# Substitutions in a nanobody against a Litoribrevibacter DUF1330 protein

The target was a DUF1330 domain-containing protein from Litoribrevibacter, possibly a single domain of it. The site was mostly helical, running from the target's late-sequence helices onto a nearby strand and taking in the end of an earlier helix.

Target sequence: MAYEIHVGVRVEDEAGYQAYREGMYPILQKYQGDFVFDLSVDKLLKSPLEEAVNRVFIIRFCDQAKKEAFFSDPEYLAVRQQYFEPSVGYSAMLRAYDVESGIEG

Starting nanobody (VHH): QVQLQESGGGLVQPGGSLRLSCIASGRTSGIATMGWFRQVPGKERTFVSGIRFDDDNTYYVNSVKGRFTISRDRAKNTVYLQMNSLKPEDTAVYYCAAAVPGSFNLYWGQGTQVTVSS

Predicted starting complex, target first:
Amino acid sequence: MAYEIHVGVRVEDEAGYQAYREGMYPILQKYQGDFVFDLSVDKLLKSPLEEAVNRVFIIRFCDQAKKEAFFSDPEYLAVRQQYFEPSVGYSAMLRAYDVESGIEG
Amino acid sequence: QVQLQESGGGLVQPGGSLRLSCIASGRTSGIATMGWFRQVPGKERTFVSGIRFDDDNTYYVNSVKGRFTISRDRAKNTVYLQMNSLKPEDTAVYYCAAAVPGSFNLYWGQGTQVTVSS
Repeated sequence: MAYEIHVGVRVEDEAGYQAYREGMYPILQKYQGDFVFDLSVDKLLKSPLEEAVNRVFIIRFCDQAKKEAFFSDPEYLAVRQQYFEPSVGYSAMLRAYDVESGIEG
Repeated sequence: QVQLQESGGGLVQPGGSLRLSCIASGRTSGIATMGWFRQVPGKERTFVSGIRFDDDNTYYVNSVKGRFTISRDRAKNTVYLQMNSLKPEDTAVYYCAAAVPGSFNLYWGQGTQVTVSS
């Protein structure tokens, strides 16, 4: 069983957001997480969100406990506050759910 | 919802000490981590210290290691930051923060001013 989260964000400072990705990725790997989709969104054609987003991504963890541990890791929280918060004007968690690990077919 | 209330800030001379407290109330059973950030006017909030609730492991930014100690009182839902050997560069508004795994954003207190001045 794997656990995925779907996130949409509006990136307003691309350099700062890149610094966030660089700082957070080693921490994400510590919790066996990785991006499975990472999309730049040109146009928002249909959305229930309050604000527009220009980046949508899916992160997969081996289970929900690993996702929870990652998002509460104090080192991650420091990186998020330093780089994510100043660079992103809107963020929303679109979905979070358990998935079968059947992607391997 | 989680509400956080800081206290213990004030004016102190270089080399002095302060102890900050943060009381959590509301739906506190889901809190996984609490900690402290600080903010100087015109700059973003930056990490100071954190404590993970599942193992009580503590974390510090390098500039405060050996001078600051984070601890908690489980019975009172309170986290403390003991700040010793204070320096003028520690002057900031200190914010308590809580991470709840089901929430995308941190919960924040209102902040408490710490001023270190001769």

Numbering is sequential along each chain and follows no antibody scheme. All structures were modelled, and computation, not experiment, decided whether a substitution strengthened, weakened or maintained predicted binding. Each step was built on the best design so far, called the template.

At the start, the binder's T33, R52 and Y59 gathered around the target's S72 to E75 stretch. Framework residues F37, R45, F47 and W108 covered target P74, L77, A78 and Q81. From CDR3, P101 met target E68, F104 lay against R80, S91 and M93, and L106 rested on L77.

## Step 1: P101V

The binder's P101, in CDR3, sat against target E68. With valine there, the design was far superior by the score and became the template. V101 kept that contact, while the neighboring G102 backbone gained a hydrogen bond to E68. Binder R52 also bonded to target S72, and F104 reached target F71. Removing the proline ring probably let the loop settle more closely onto the helix.

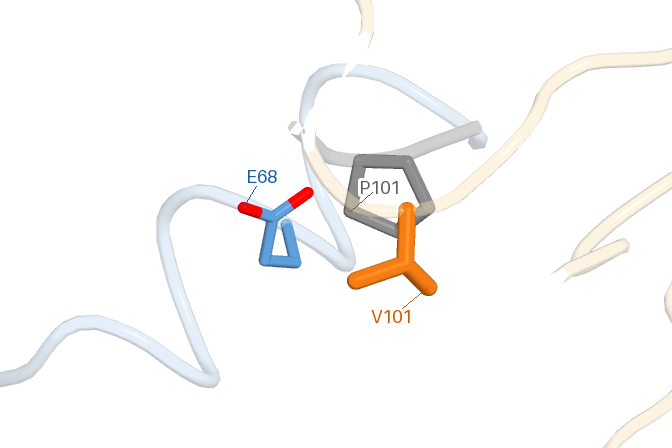
P101V beside target E68, with the old side chain in gray, the new one in orange and the target residue in blue. In every panel, a dashed line is a polar contact in that particular model; only those that persist from model to model count as bonds in the text.

## Step 2: R52N/G102T/F104Y

In CDR2, R52 hydrogen-bonded to target Y31, S72 and the A69 backbone, and formed a salt bridge with D73. In CDR3, G102 bonded to target E68, and F104 touched F71, R80 and F84. The triple substitution proved far inferior by the score. It gave no reliable binding pose, so neither its contacts nor the share of each substitution could be read.

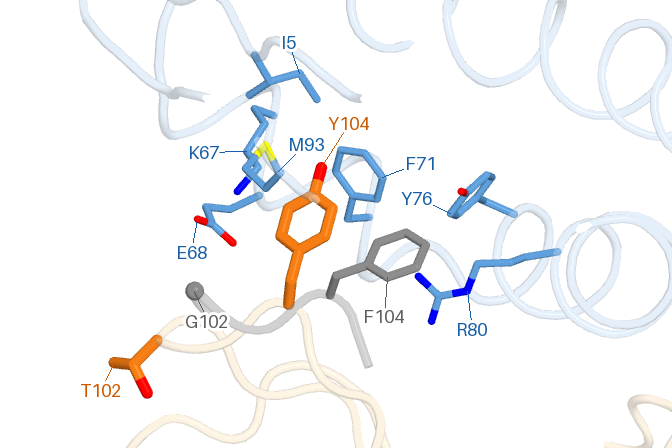
F104Y and G102T overlaid on the template's pose, near target E68, F71, Y76, R80 and M93.

## Step 3: A32N

A32, in CDR1, only grazed target S72. Asparagine was inferior by the score, even though it lay against S72 and hydrogen-bonded to it. The new bond may not have repaid the cost of stripping water from the amide.

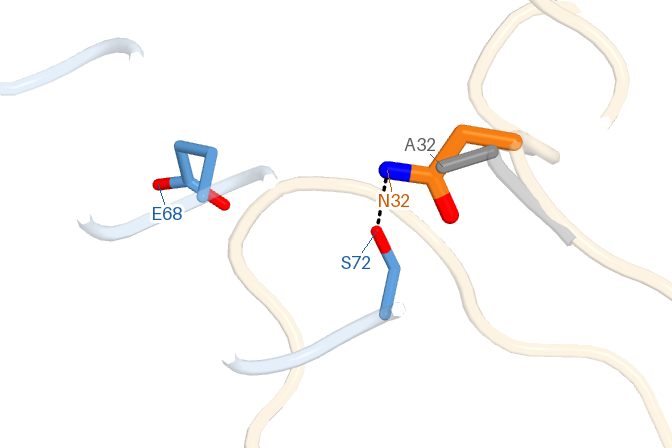
A32N with target E68 and S72.

## Step 4: L106R

The CDR3 residue L106 made a leucine-to-leucine contact with target L77. By the score, arginine was far inferior, and the variant could not be placed on the target with confidence. A plausible cause is that it put a positive charge on a hydrophobic spot close to the target's own R80.

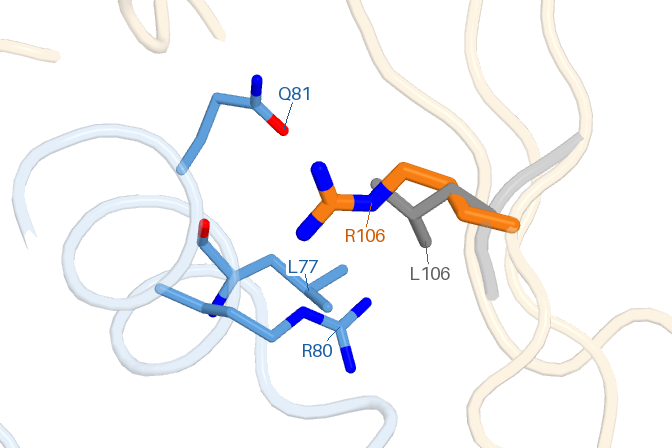
L106R superimposed on the template's pose, with target L77, R80 and Q81.

## Step 5: F104M

Binder F104 nestled against target F71, R80 and F84, with its backbone hydrogen-bonded to R80. Methionine came out about level by the score, and the template kept phenylalanine. M104 preserved the backbone bond and touched target V7, F71 and M93, suggesting that a flexible hydrophobic chain could stand in for the ring.

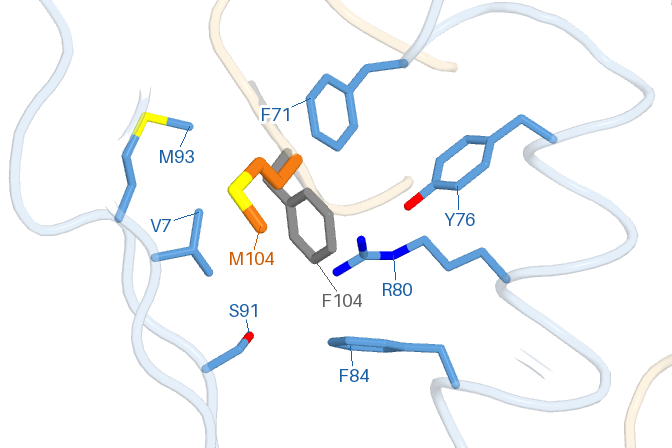
F104M among target V7, F71, R80, F84 and M93.

## Step 6: G102F

G102 held target E68 through a backbone hydrogen bond. Putting phenylalanine there left the design inferior by the score. F102 retained the bond and leaned on target Q64 and E68, but binder V101 lost its own contact with E68. The ring may have crowded out its neighbor.

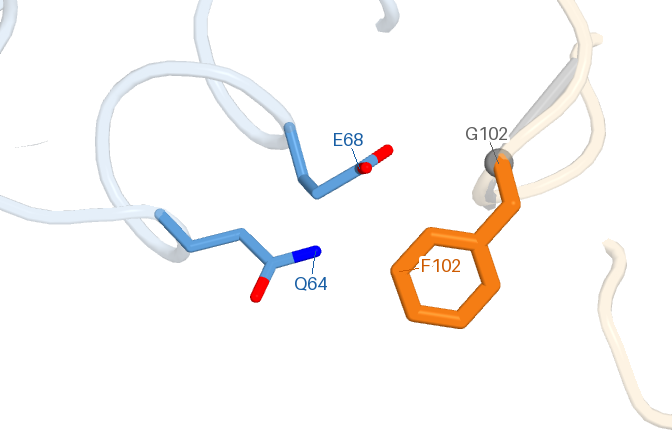
G102F next to target Q64 and E68.

## Step 7: Y59P

Y59, in CDR2, covered target P74 and E75. The proline variant was inferior by the score. P59 still touched both, but contacts shifted elsewhere: the binder gained some with target L77 and A78, while R52 lost its bond to S72 and its salt bridge with D73. Proline may have distorted the backbone that supports CDR2.

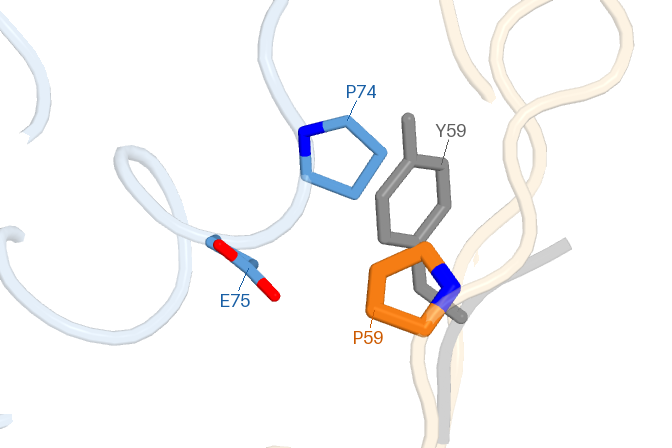
Y59P facing target P74 and E75.

## Step 8: R52V

This step replaced R52 alone, with its polar links to target Y31, A69, S72 and D73. The result was far inferior by the score. V52 merely touched target P74. A short hydrocarbon side chain offers neither hydrogen bonds nor charge, which likely explains the drop.

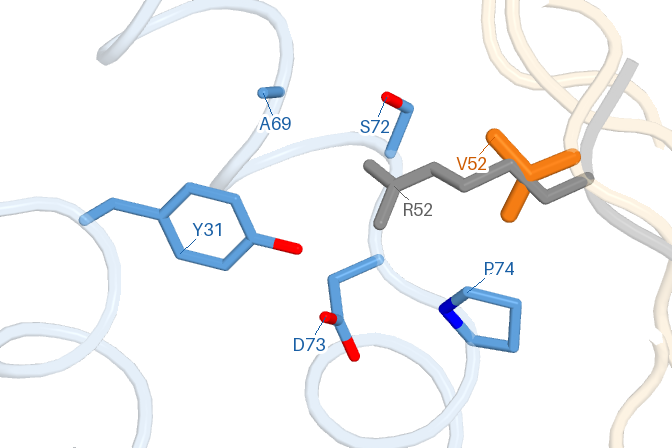
R52V with target Y31, A69, S72, D73 and P74.

## Step 9: T33V/Y59W/A99Y

T33, in CDR1, hydrogen-bonded to the target's S72 backbone and touched P74. Y59 lay over target P74 and E75, and A99, in CDR3, abutted S72. Changing all three gave a design far inferior by the score, with no trustworthy pose. Losing the threonine hydroxyl or adding bulk at either other position could have been responsible, but none was tested alone.

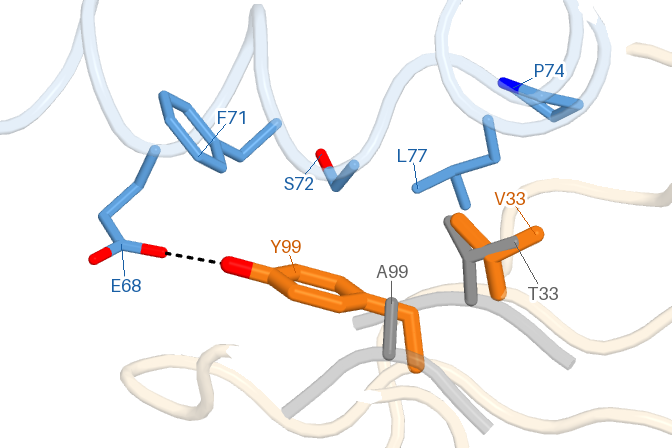
A99Y and T33V near target E68, F71, S72, P74 and L77.

## Step 10: R52K/G102L/F104Y

In the template, R52 tied together target Y31, A69, S72 and D73, G102 bonded to E68, and F104 met F71, R80 and F84. This combination was far inferior by the score. L102 and Y104 kept their backbone bonds, and Y104 contacted target F71, R80 and M93, whereas K52 reached only P74. The lost arginine network is the leading suspect, since lysine has the charge but lacks the flat group of multiple hydrogen-bond donors. The other two substitutions may also have contributed.

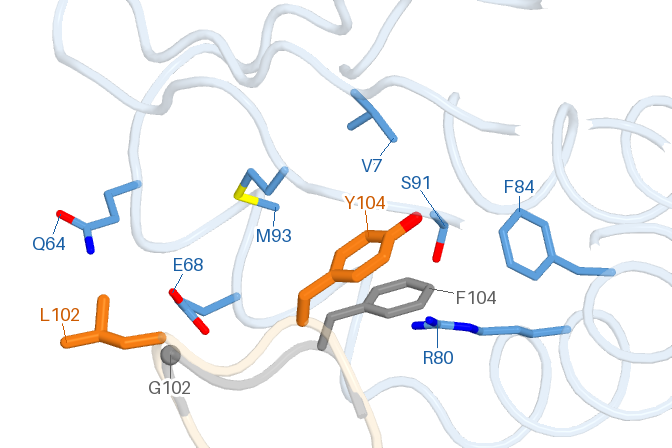
F104Y and G102L, with target residues including E68, R80, F84 and M93.

## Step 11: A32L

The small A32 side chain scarcely reached target S72. Leucine was superior by the score and joined V101 in the template. L32 rested on both E68 and S72 of the target, although binder F104 stopped packing against R80. Given the asparagine result, this space seemed to suit nonpolar filling better than an added polar group.

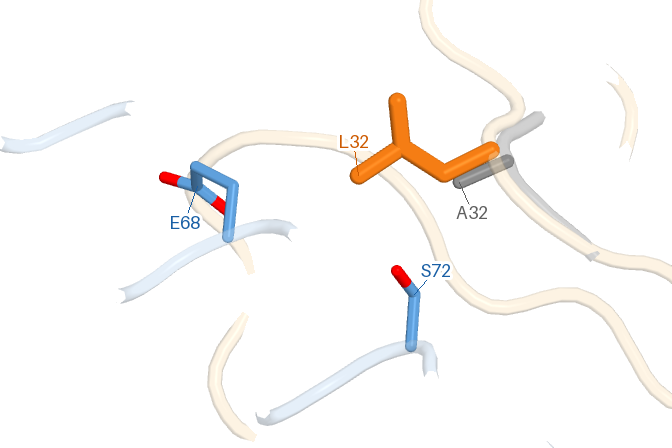
A32L alongside target E68 and S72.

## Step 12: R52H

In the new template, R52 bonded to target Y31 and the A69 backbone, paired with D73 and touched P74. Histidine turned out far inferior by the score. It only brushed target S72, and a new contact between binder F104 and target F84 did not compensate. Histidine was probably too short to reach the arginine's partners.

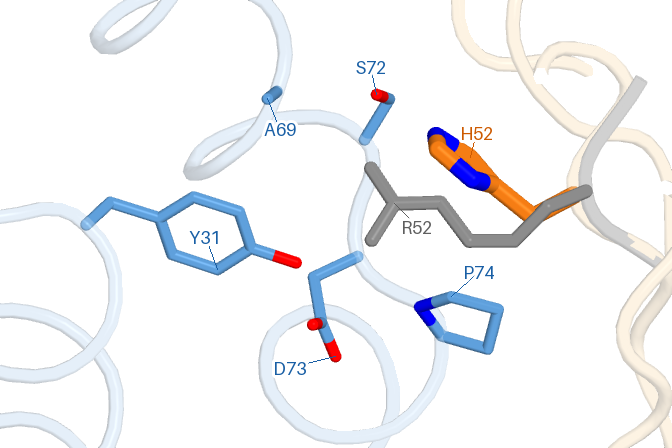
R52H near target Y31, A69, S72, D73 and P74.

## Step 13: R52M

Methionine next replaced the same arginine, the partner of target Y31, A69, D73 and P74. By the score, it too was far inferior. M52 kept only the P74 contact. Elsewhere, binder F104 regained its packing against target R80, and R45 came away from Q81. Length without the polar head was apparently not enough.

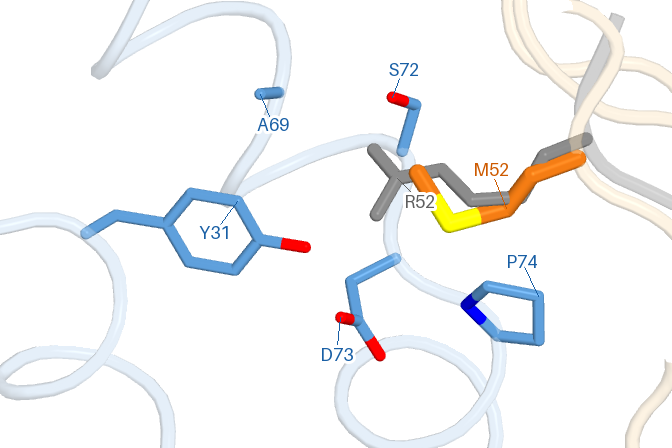
R52M shown with target Y31, A69, S72, D73 and P74.

## Step 14: N57L/T58I/S103E

N57 and T58 in CDR2 and S103 in CDR3 had no consistent contact with the target. The variant was superior by the score, and all three substitutions were carried forward. L57 settled on target P74, I58 just skimmed it, and E103 still had no stable partner.

The surrounding interface also adjusted. Binder T33 and F47 gained contacts with target L77, and the R45 backbone bonded to Q81, while L32 lost target E68, T33 lost P74 and F37 lost L77. Hydrophobic cover for P74 is a reasonable explanation, but no single substitution can be credited.

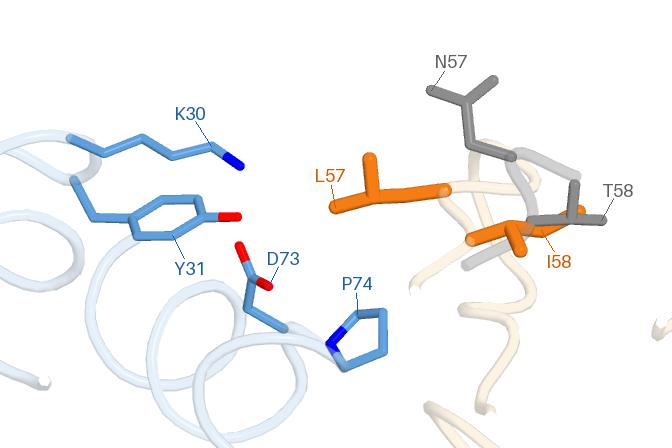
N57L and T58I near target K30, Y31, D73 and P74.

## Step 15: L106F

By now, L106 made only glancing contact with target L77 and R80. Phenylalanine was inferior by the score. It pressed against both residues, and binder W108 gained a contact with target Q81. However, T33 no longer packed against target S72, F47 left L77, and the R45 backbone bond to Q81 disappeared. The larger ring may have improved its own fit by nudging the rest of the binder out of place.

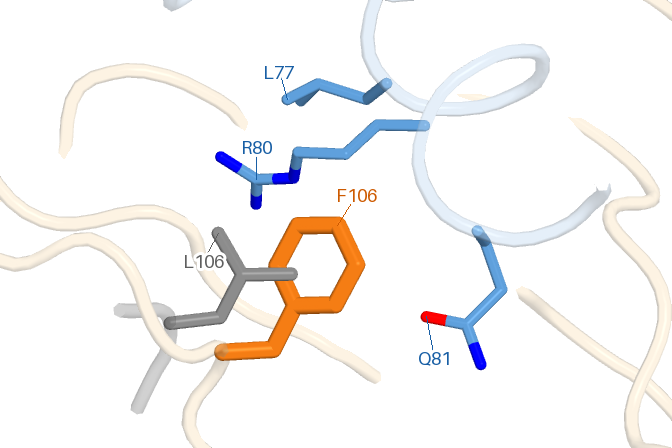
L106F with target L77, R80 and Q81.

## Step 16: L57Q/I58Q/L106F

L57 lay on target P74, I58 was at the edge of that contact, and L106 lightly met L77 and R80. Together, the replacements were far inferior by the score, and no dependable pose emerged. Because L106F alone had cost less, the glutamines probably added to the damage, perhaps by removing the nonpolar cover over P74.

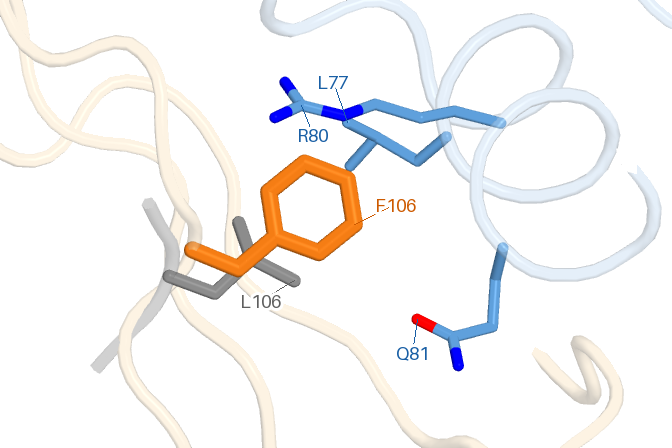
The L106F substitution of this variant, beside target L77, R80 and Q81.

## Step 17: Y59K

The Y59 ring now spanned target P74, E75 and A78. Lysine made the design far inferior by the score. K59 touched P74 and E75 but lost A78, and it formed no salt bridge with the glutamate. Binder F47 lost target L77, while R52 gained P74 and N105 bonded to R80. With proline also disfavored, the position seemed to depend on tyrosine's broad, flat surface.

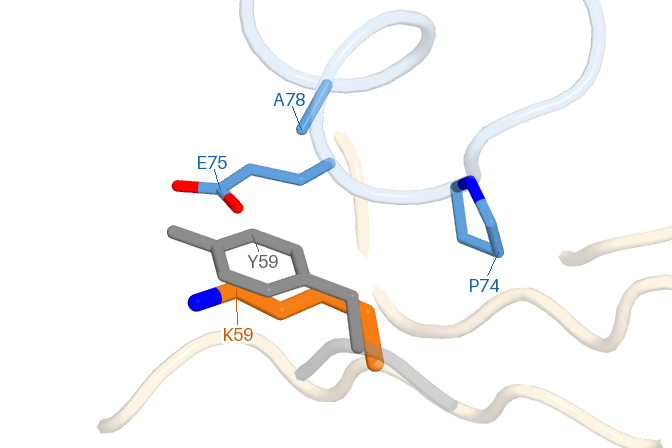
Y59K opposite target P74, E75 and A78.

## Step 18: D56N

D56, in CDR2, had no lasting contact with the target. Asparagine was essentially equivalent by the score, so the template kept aspartate. N56 found no partner either, consistent with a position where charge mattered little to the interface.

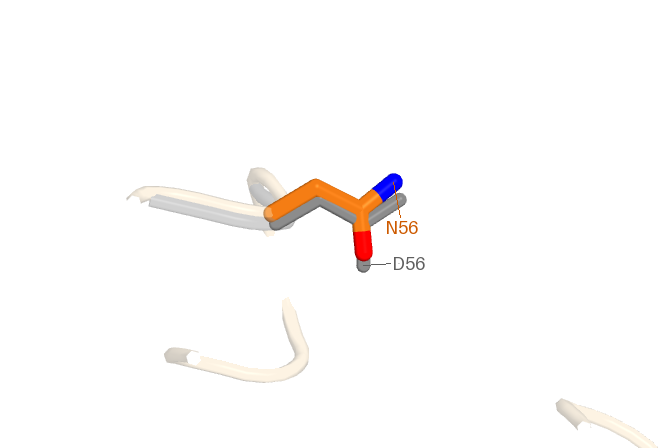
D56N, with no target residue close enough to be drawn.

## The final design: A32L/N57L/T58I/P101V/S103E

The best design overall came from step 14 and included the substitutions from steps 1 and 11. By the score it was far superior to the starting nanobody, and its interface was predicted with confidence.

Final sequence: QVQLQESGGGLVQPGGSLRLSCIASGRTSGILTMGWFRQVPGKERTFVSGIRFDDDLIYYVNSVKGRFTISRDRAKNTVYLQMNSLKPEDTAVYYCAAAVVGEFNLYWGQGTQVTVSS

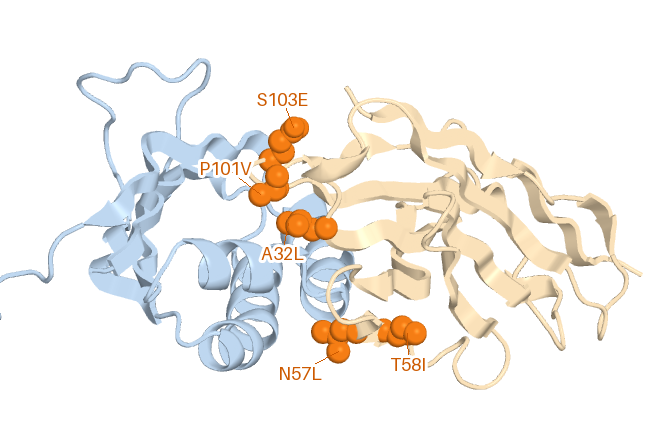
The whole final complex, with the target in pale blue, the binder in pale orange and the side chains that differ from the start as orange spheres.

## What this target wants from a binder

The predictions favored arginine at binder position 52, hydrogen-bonded to target Y31 and the A69 backbone. Every variant lacking it was far inferior, including the single substitutions to valine, histidine and methionine. The other polar links in the final model all involved a backbone: binder T33 to target S72, G102 to E68, F104 to R80 and R45 to Q81.

Around these, the models preferred well-fitted nonpolar surface. That meant valine over proline at 101, which was the largest gain, along with leucine at 32, tyrosine at 59 and either phenylalanine or methionine at 104. L57, I58 and E103 were favored as a set, with L57 joining F47 and Y59 around target P74.

The predictions argued against asparagine at 32, proline or lysine at 59, phenylalanine in place of G102, and arginine or phenylalanine in place of L106. Several of these made new contacts and still lost ground, so an added contact should be weighed against what it displaces elsewhere in the modelled interface.